User: The target is a DUF4180 domain-containing protein from Adhaeribacter, possibly just one domain of it.

Target sequence: MLVFIYAELQPDSAYTYQKPILTKIKSSFPKVNSLDVDAYSEEFLVSQACQLIEQADRCGIYFNSPDPEISLGSTIRLVEVLIRRQQKNLVILNGEHQRLERLFSNRAQLTFFKNPGEQLLFQYLKDLYS

Starting nanobody sequence: QVQLQESGGGLVQAGGSLRLSCAASGTTISNRMAGWYRQAPGKEREFVATIAYNGWPVYADSVKGRFTISRDNAKNTVYLQMNSLKPEDTAVYYCAVYEDYSGSYAYWGQGTQVTVSS

A model of the two together, with the target as the first chain:
Amino acid sequence: MLVFIYAELQPDSAYTYQKPILTKIKSSFPKVNSLDVDAYSEEFLVSQACQLIEQADRCGIYFNSPDPEISLGSTIRLVEVLIRRQQKNLVILNGEHQRLERLFSNRAQLTFFKNPGEQLLFQYLKDLYS
Amino acid sequence: QVQLQESGGGLVQAGGSLRLSCAASGTTISNRMAGWYRQAPGKEREFVATIAYNGWPVYADSVKGRFTISRDNAKNTVYLQMNSLKPEDTAVYYCAVYEDYSGSYAYWGQGTQVTVSS
């Protein structure tokens, strides 16, 4: 199963509910099971995202963080599941986030980088889901 | 000052091979993504290959199965092994090295010419 998770850390995501990158990912990879969550998502939605990650053969996750010190809120559960996987993971941080950078750096079982341009992002996603 | 020096370009017959090297100085590449891009005359610069800090390589469709990107962190060097070369591979090849754990800011080399004759 191919999985993509979009994790919004901005508390007022209703004002940014247009997610151009997620729209492009869905159209580019129609076989990928995608879900978007935010830091204030209900436990059911976060649990559903965690289940997708646990069942995935190939998992990509994209964190959107405009504030380097913002709370992860309920999305910390996604991090916990991701770092325990032995399968191929791609983790992208758009923006800055001190805790995520520390948690994901120096982990050989996943590929982490921040602030890729769209072209580079899609080159890695294409390889991940092929 | 970060400097990238490409080498290994030249003239080669179609079907031949070349190995490009990119030696970095002024920084270490251990936590950095690195890559190769190319530009043919009258065309835009295009992606060829990248390699993540953990060794995950990604290739353009046009070079898959023929080109291999690799890194040697002890020598602070990135390589591109190019096999089964075609005239369409003729271009100036540029090395790129990114900031630590980043995909947004790259240092670039001056380029090395690869010419494939038929």

Where does the nanobody sit?

Expert: It covers the target's strand L110 to K114, the flanking loops, and a helix bearing L120, Y124 and D127. Numbering is sequential along each chain, with no antibody scheme. All structures here are modelled, and every binding outcome is a prediction drawn from them, not a measurement.

User: The first step is I51D, in CDR2, where I51 only grazes target Y124. Briefly, how does it change binding?

Expert: It sharply erodes predicted binding, and the nanobody can no longer be placed reliably. So slight a contact doesn't explain this; perhaps I51 supports the nanobody's fold, which a buried charge would upset. The starting sequence remains the working design.

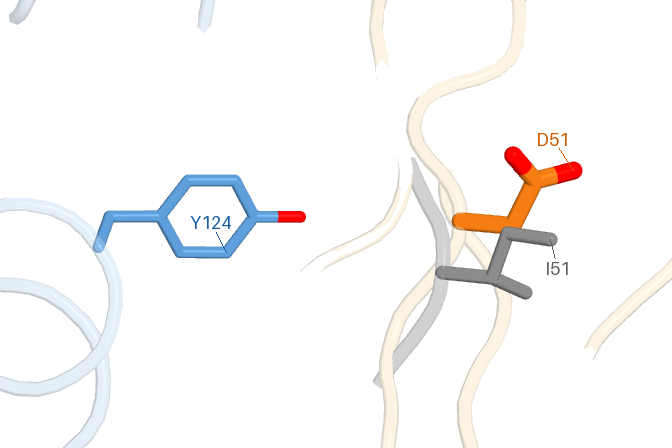
I51D near target Y124, with the old side chain gray, the new one orange and target residues blue. In every panel, a dashed line is a polar contact in that particular model; the text follows the consensus of the predictions, so the two can differ.

User: In CDR3, S104 rests against target N115 and shares a backbone hydrogen bond with it, while Y105 has no lasting contact. Does S104T+Y105P tighten or loosen the modelled complex?

Expert: It tightens it, and both mutations enter the working design. T104 bonds to the backbone of target N115, P105 makes no steady contact, and binder S102 now packs against target K114 and bonds to its backbone. Proline may stiffen the loop in a useful shape, but neither mutation can be credited alone.

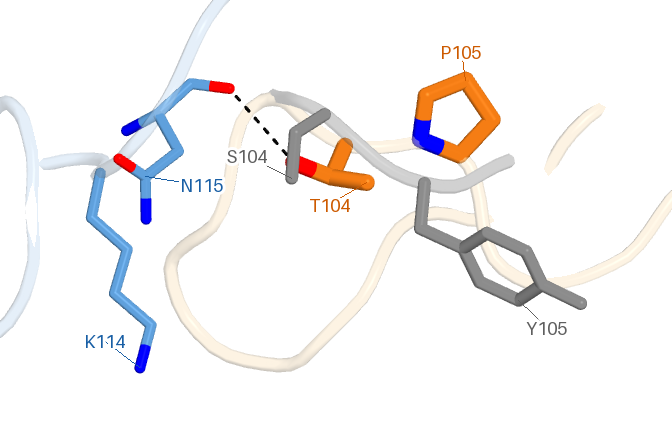
S104T+Y105P beside target K114 and N115.

User: The backbone of A52 hydrogen-bonds to target Y124, and T104 bonds to target N115. Is A52S+T104S worth pursuing?

Expert: Not for binding, which is predicted to be about the same, so it isn't kept. Both serines retain those bonds, though binder T50 and S102 lose some packing. This hints that proline matters more than threonine in the previous step, although A52S clouds the comparison.

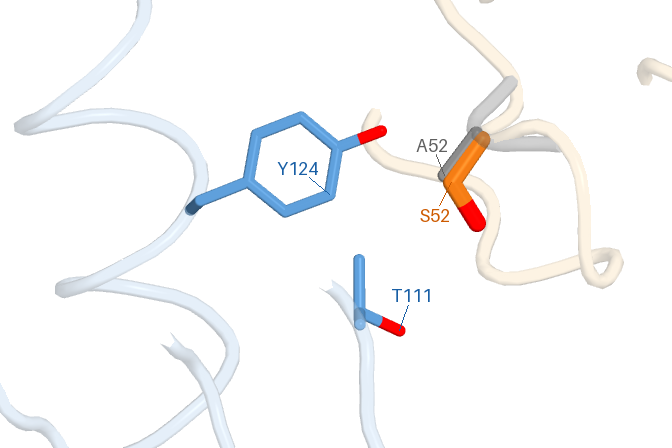
A52S with target T111 and Y124.

User: N31, in CDR1, brushes target N106. Y53, in CDR2, bonds to the backbone of target L110 and F112 and lies against the latter. Is binding diminished in N31D+Y53F?

Expert: Yes, greatly, in the prediction. D31 has no stable contact, F53 merely skims target N106, and the hold on target L120 and Y124 weakens. Losing the hydroxyl that ties tyrosine to the strand is a likely cause, though the new charge may contribute.

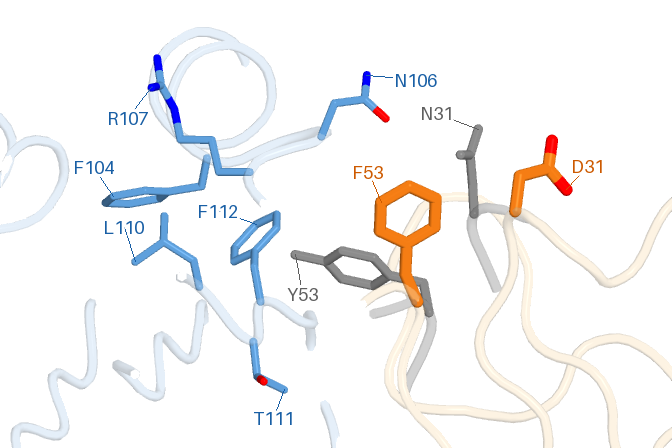
N31D+Y53F, with target N106, L110 and F112.

User: M33, in CDR1, nestles against target F113, L120 and Y124. What's the predicted effect of M33P?

Expert: Negative. P33 reaches only target F113, while binder T50 loses its bond to target Y124 and binder S102 lets go of target K114. Proline is probably too short for this hydrophobic patch, and may distort the backbone.

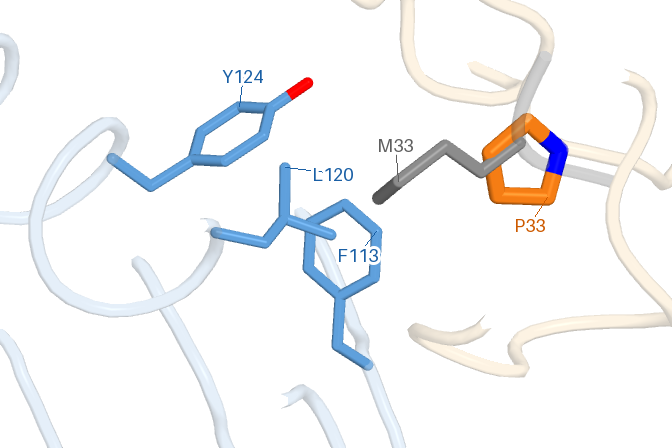
M33P facing target F113, L120 and Y124.

User: S30 has no regular partner on the target, and M33 touches that same patch. How does S30R+M33E change affinity?

Expert: It is expected to lower it. R30 finds no partner either. E33 touches target F113 and Y124 and bonds to the latter, but binder T50 loses its contacts. Burying a carboxylate among aromatic rings may cost more than the bond repays, though the two mutations aren't separated.

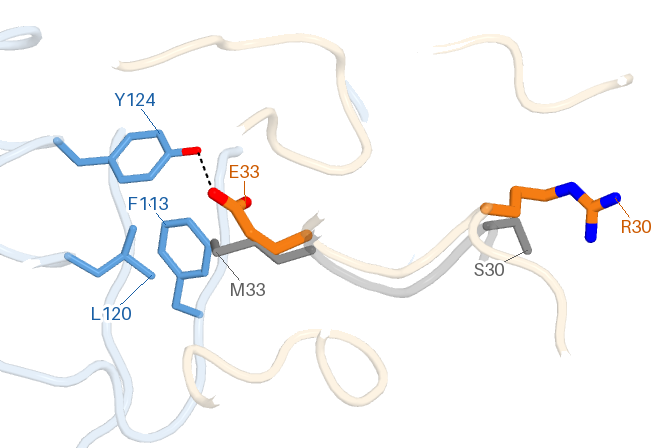
S30R+M33E, with target F113, L120 and Y124.

User: S102 leans on target K114 and bonds to its backbone. What does S102Y do?

Expert: It erodes predicted binding. Y102 still touches target K114 and gains a bond to target E96, but the bonds from binder positions 102 and 104 to the target backbone disappear. A small serine seems to let CDR3 lie closer to the strand.

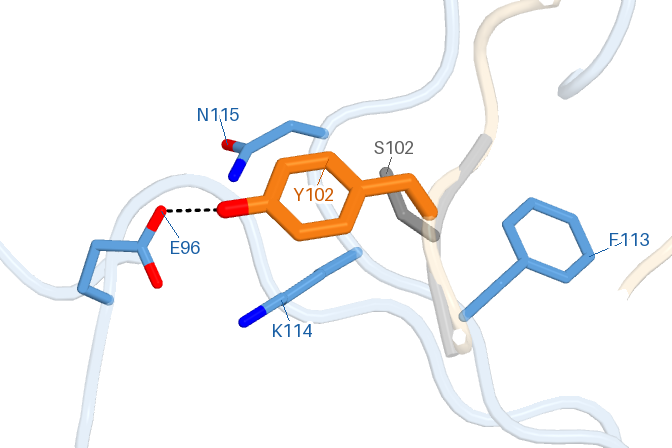
S102Y among target E96, K114 and N115.

User: Back at M33, against target F113, L120 and Y124, does M33L tighten or loosen the modelled complex?

Expert: It tightens the complex, so L33 joins the working design. Its only steady contact is target F113, so the contacts don't explain the gain. Leucine stays hydrophobic and is less flexible than methionine, which may make it cheaper to hold in place.

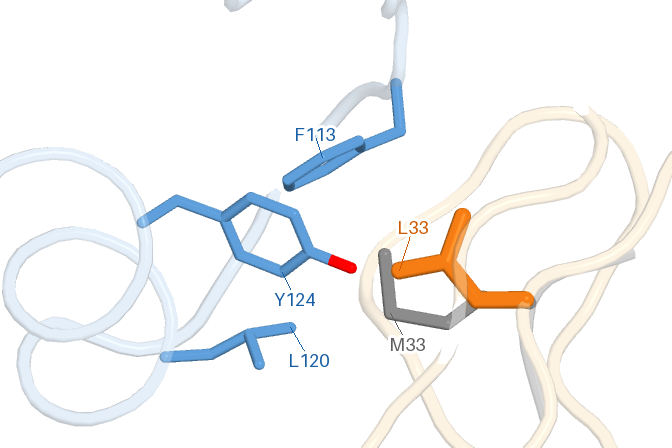
M33L beside target F113, L120 and Y124.

User: T50, in CDR2, touches target L120 and hydrogen-bonds to target Y124. Is T50V worth pursuing?

Expert: Yes, it is predicted to bind better, and it is carried forward. V50 keeps the contact with target L120 and gives up the bond. Valine has nearly threonine's shape, with a methyl replacing the hydroxyl, which probably suits these greasy surroundings. A hydrogen bond need not repay the cost of stripping water from a polar group.

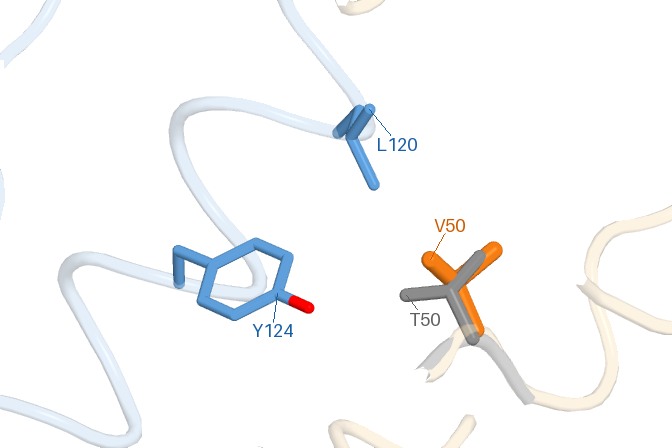
T50V next to target L120 and Y124.

User: L33 now rests on target F113. Is binding diminished in L33P?

Expert: Yes, predicted binding falls steeply. P33 still meets target F113, but binder S102 releases target K114, just as with M33P. The repetition suggests that proline here disturbs how CDR3 sits.

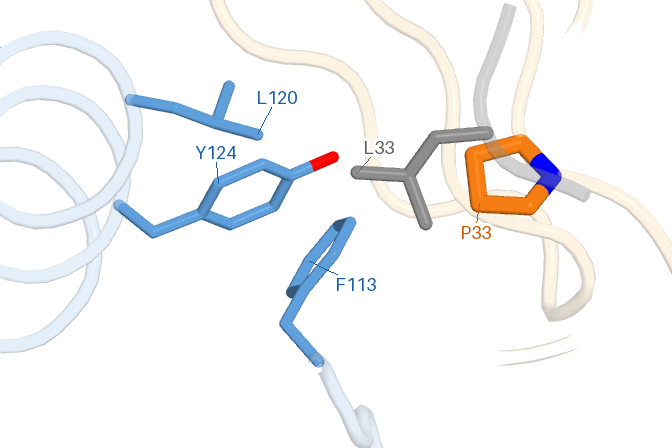
L33P with target F113, L120 and Y124.

User: W56, in CDR2, lies among target K88, L90, T111, Y124 and L128. It hydrogen-bonds to target D127 and, through its backbone, to target Y124. What's the predicted effect of W56F?

Expert: Strongly negative. F56 keeps only the backbone bond. Phenylalanine lacks tryptophan's ring NH to donate to an aspartate, and its smaller ring probably cannot span the gap between the target's strands and helix.

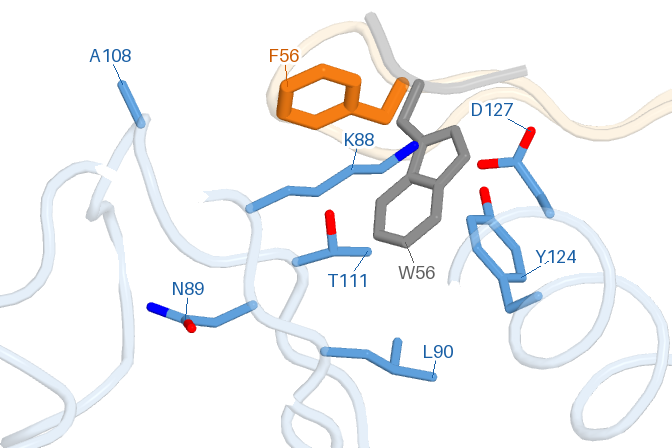
W56F among target K88, L90, T111, Y124 and D127.

User: W56 fills that gap, while G103 pairs backbone to backbone with target K114. How does W56L+G103F change affinity?

Expert: Computed affinity drops a long way. L56 contacts only target Y124. F103 keeps its backbone bond and adds packing against target I92, F113, P116, L120, L121 and Y124, while binder Y53 and N54 lose some of their hold. Given W56F, the missing tryptophan is a likely cause; what G103F would do alone is unknown.

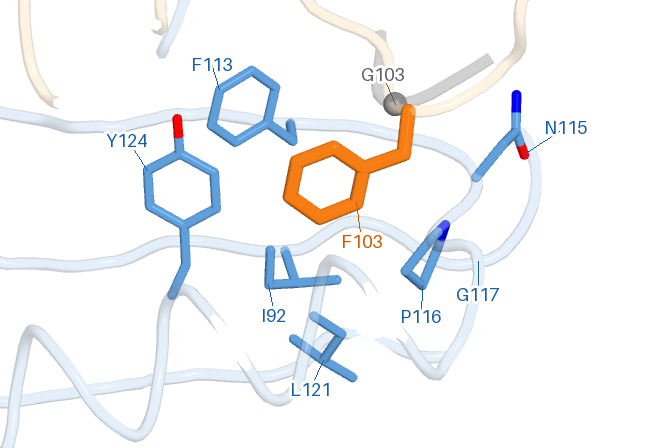
G103F among target I92, F113, P116, L121 and Y124.

User: Y53 sits against target F112 and bonds to the strand's backbone. Briefly, how does Y53R change binding?

Expert: It weakens predicted binding. R53 bonds to the backbone of target S105 instead, binder N54 loses its bond to target L110, and binder Y101 loses those to target N106. Arginine can donate hydrogen bonds, but apparently lacks the geometry that keeps this network together.

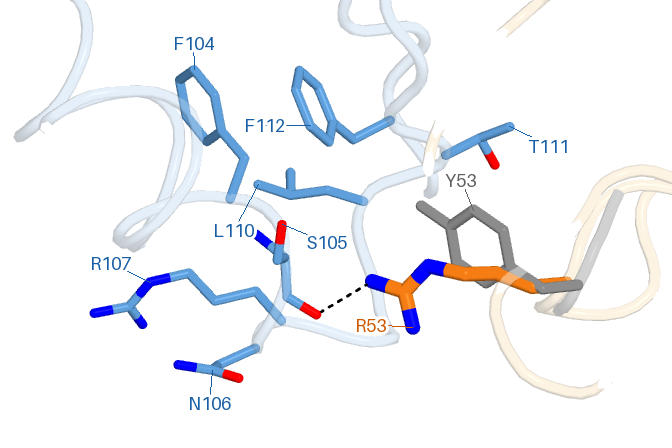
Y53R near target S105, N106, L110 and F112.

User: T104 bonds to the backbone of target N115. Does T104K tighten or loosen the complex?

Expert: Neither; the modelled complex is about as tight, and T104 stays. K104 lies against target N115 without that bond. This position seems tolerant, perhaps because a polar side chain can point toward water.

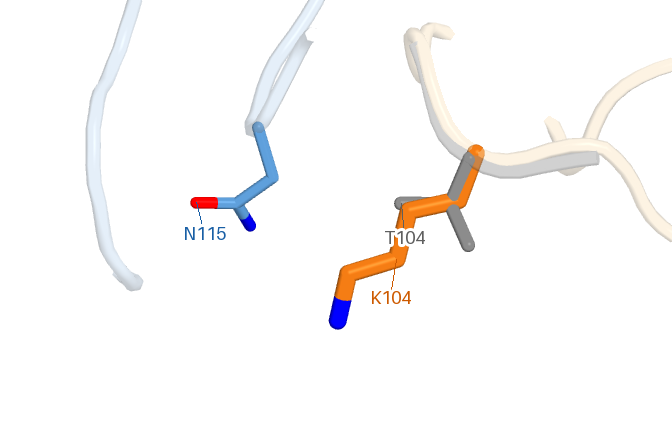
T104K beside target N115.

User: L33 touches target F113, and V50 touches target L120. Is L33I+V50T worth pursuing?

Expert: No, it is predicted to bind far worse. I33 still meets target F113, T50 trades target L120 for a bond to target Y124, and binder W56 loses its backbone bond. Undoing T50V probably accounts for some of the loss, and isoleucine's branch next to the backbone may add to it.

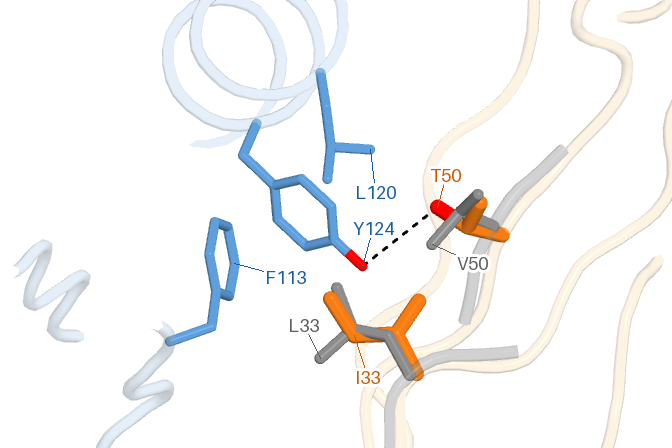
L33I+V50T facing target F113, L120 and Y124.

User: With only L33 changed, where it meets target F113, is binding diminished in L33V?

Expert: Yes, heavily, by prediction. V33 retains that contact, but binder V50 shifts from target L120 to Y124, and binder S102 stops packing against target K114. A shorter, beta-branched side chain seems to make its neighbours settle differently, so being hydrophobic is probably not enough here.

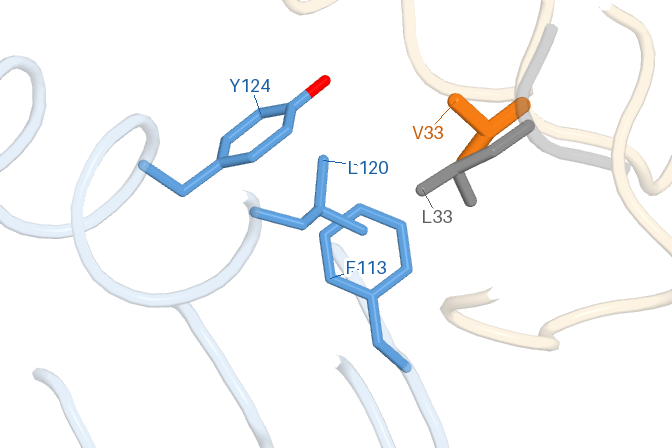
L33V near target F113, L120 and Y124.

User: S102 holds target K114 through packing and a bond to its backbone. What's the predicted effect of S102L?

Expert: Very negative. L102 keeps the packing but not the bond, and binder T104 loses its bond to target N115. A new salt bridge between binder K64 and target D127 doesn't compensate. As with S102Y, bulk seems a poor substitute for a hydroxyl close to the backbone.

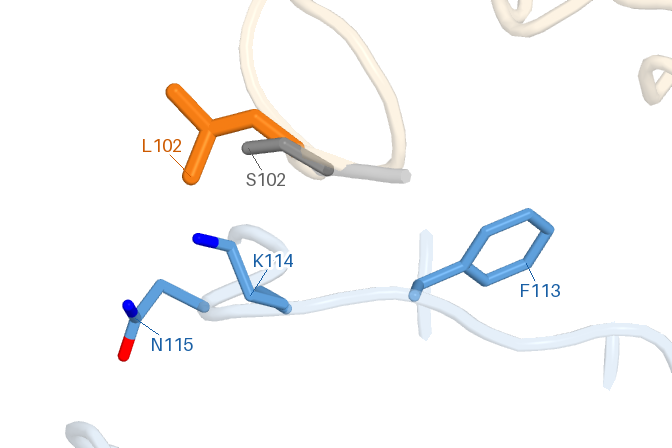
S102L alongside target F113, K114 and N115.

User: Y101, in CDR3, lies against target S105 and F112, hydrogen-bonds to target N106, and pairs its backbone with target K114. How does Y101S change affinity?

Expert: It is predicted to lower it greatly. S101 only brushes target K114 and N115, while binder Y53 loses its packing and binder S102 its hydrogen bond. The ring probably both anchors CDR3 and carries the hydroxyl out to a loop that serine cannot reach.

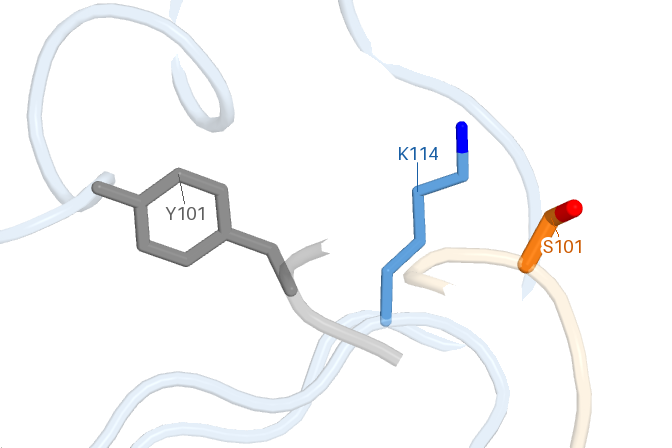
Y101S near target K114, with the old binder laid onto the new pose.

User: Which design comes out best overall?

Expert: The working design carrying M33L+T50V+S104T+Y105P. It is predicted to bind far better than the start, and its interface is modelled with confidence.

Its sequence: QVQLQESGGGLVQAGGSLRLSCAASGTTISNRLAGWYRQAPGKEREFVAVIAYNGWPVYADSVKGRFTISRDNAKNTVYLQMNSLKPEDTAVYYCAVYEDYSGTPAYWGQGTQVTVSS

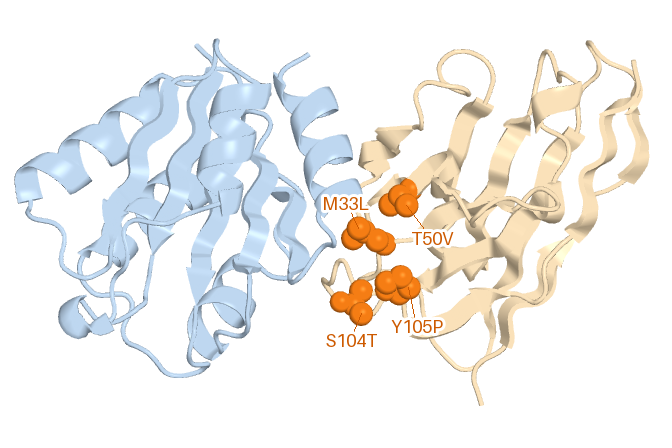
The whole final complex, with the target pale blue, the binder pale orange and side chains that differ from the start as orange spheres.

User: What does this target want from a binder?

Expert: The predictions favor aromatic anchors that also form hydrogen bonds: binder W56 between the target's strands and helix, Y53 along the strand backbone, and Y101 beside target F112 and N106. Binder N54 adds bonds to the strand, and F47, V58 and D61 meet the helix, though no step tests these.

Against target F113 and L120, they favor nonpolar side chains of a particular shape: leucine at binder position 33 and valine at 50. In CDR3 they favor a small serine at 102 to bond with the target backbone. The binder's T104 and P105 help as a pair, with 104 looking the most open to change.

They argue against replacing the anchors, putting aspartate at binder position 51, enlarging 102, or placing proline or valine at 33. Isoleucine and glutamate at 33 also look unfavorable, though each appears only alongside another mutation. Across these steps, predicted binding seems to depend more on fit and on preserving the bonds to the target backbone than on adding contacts.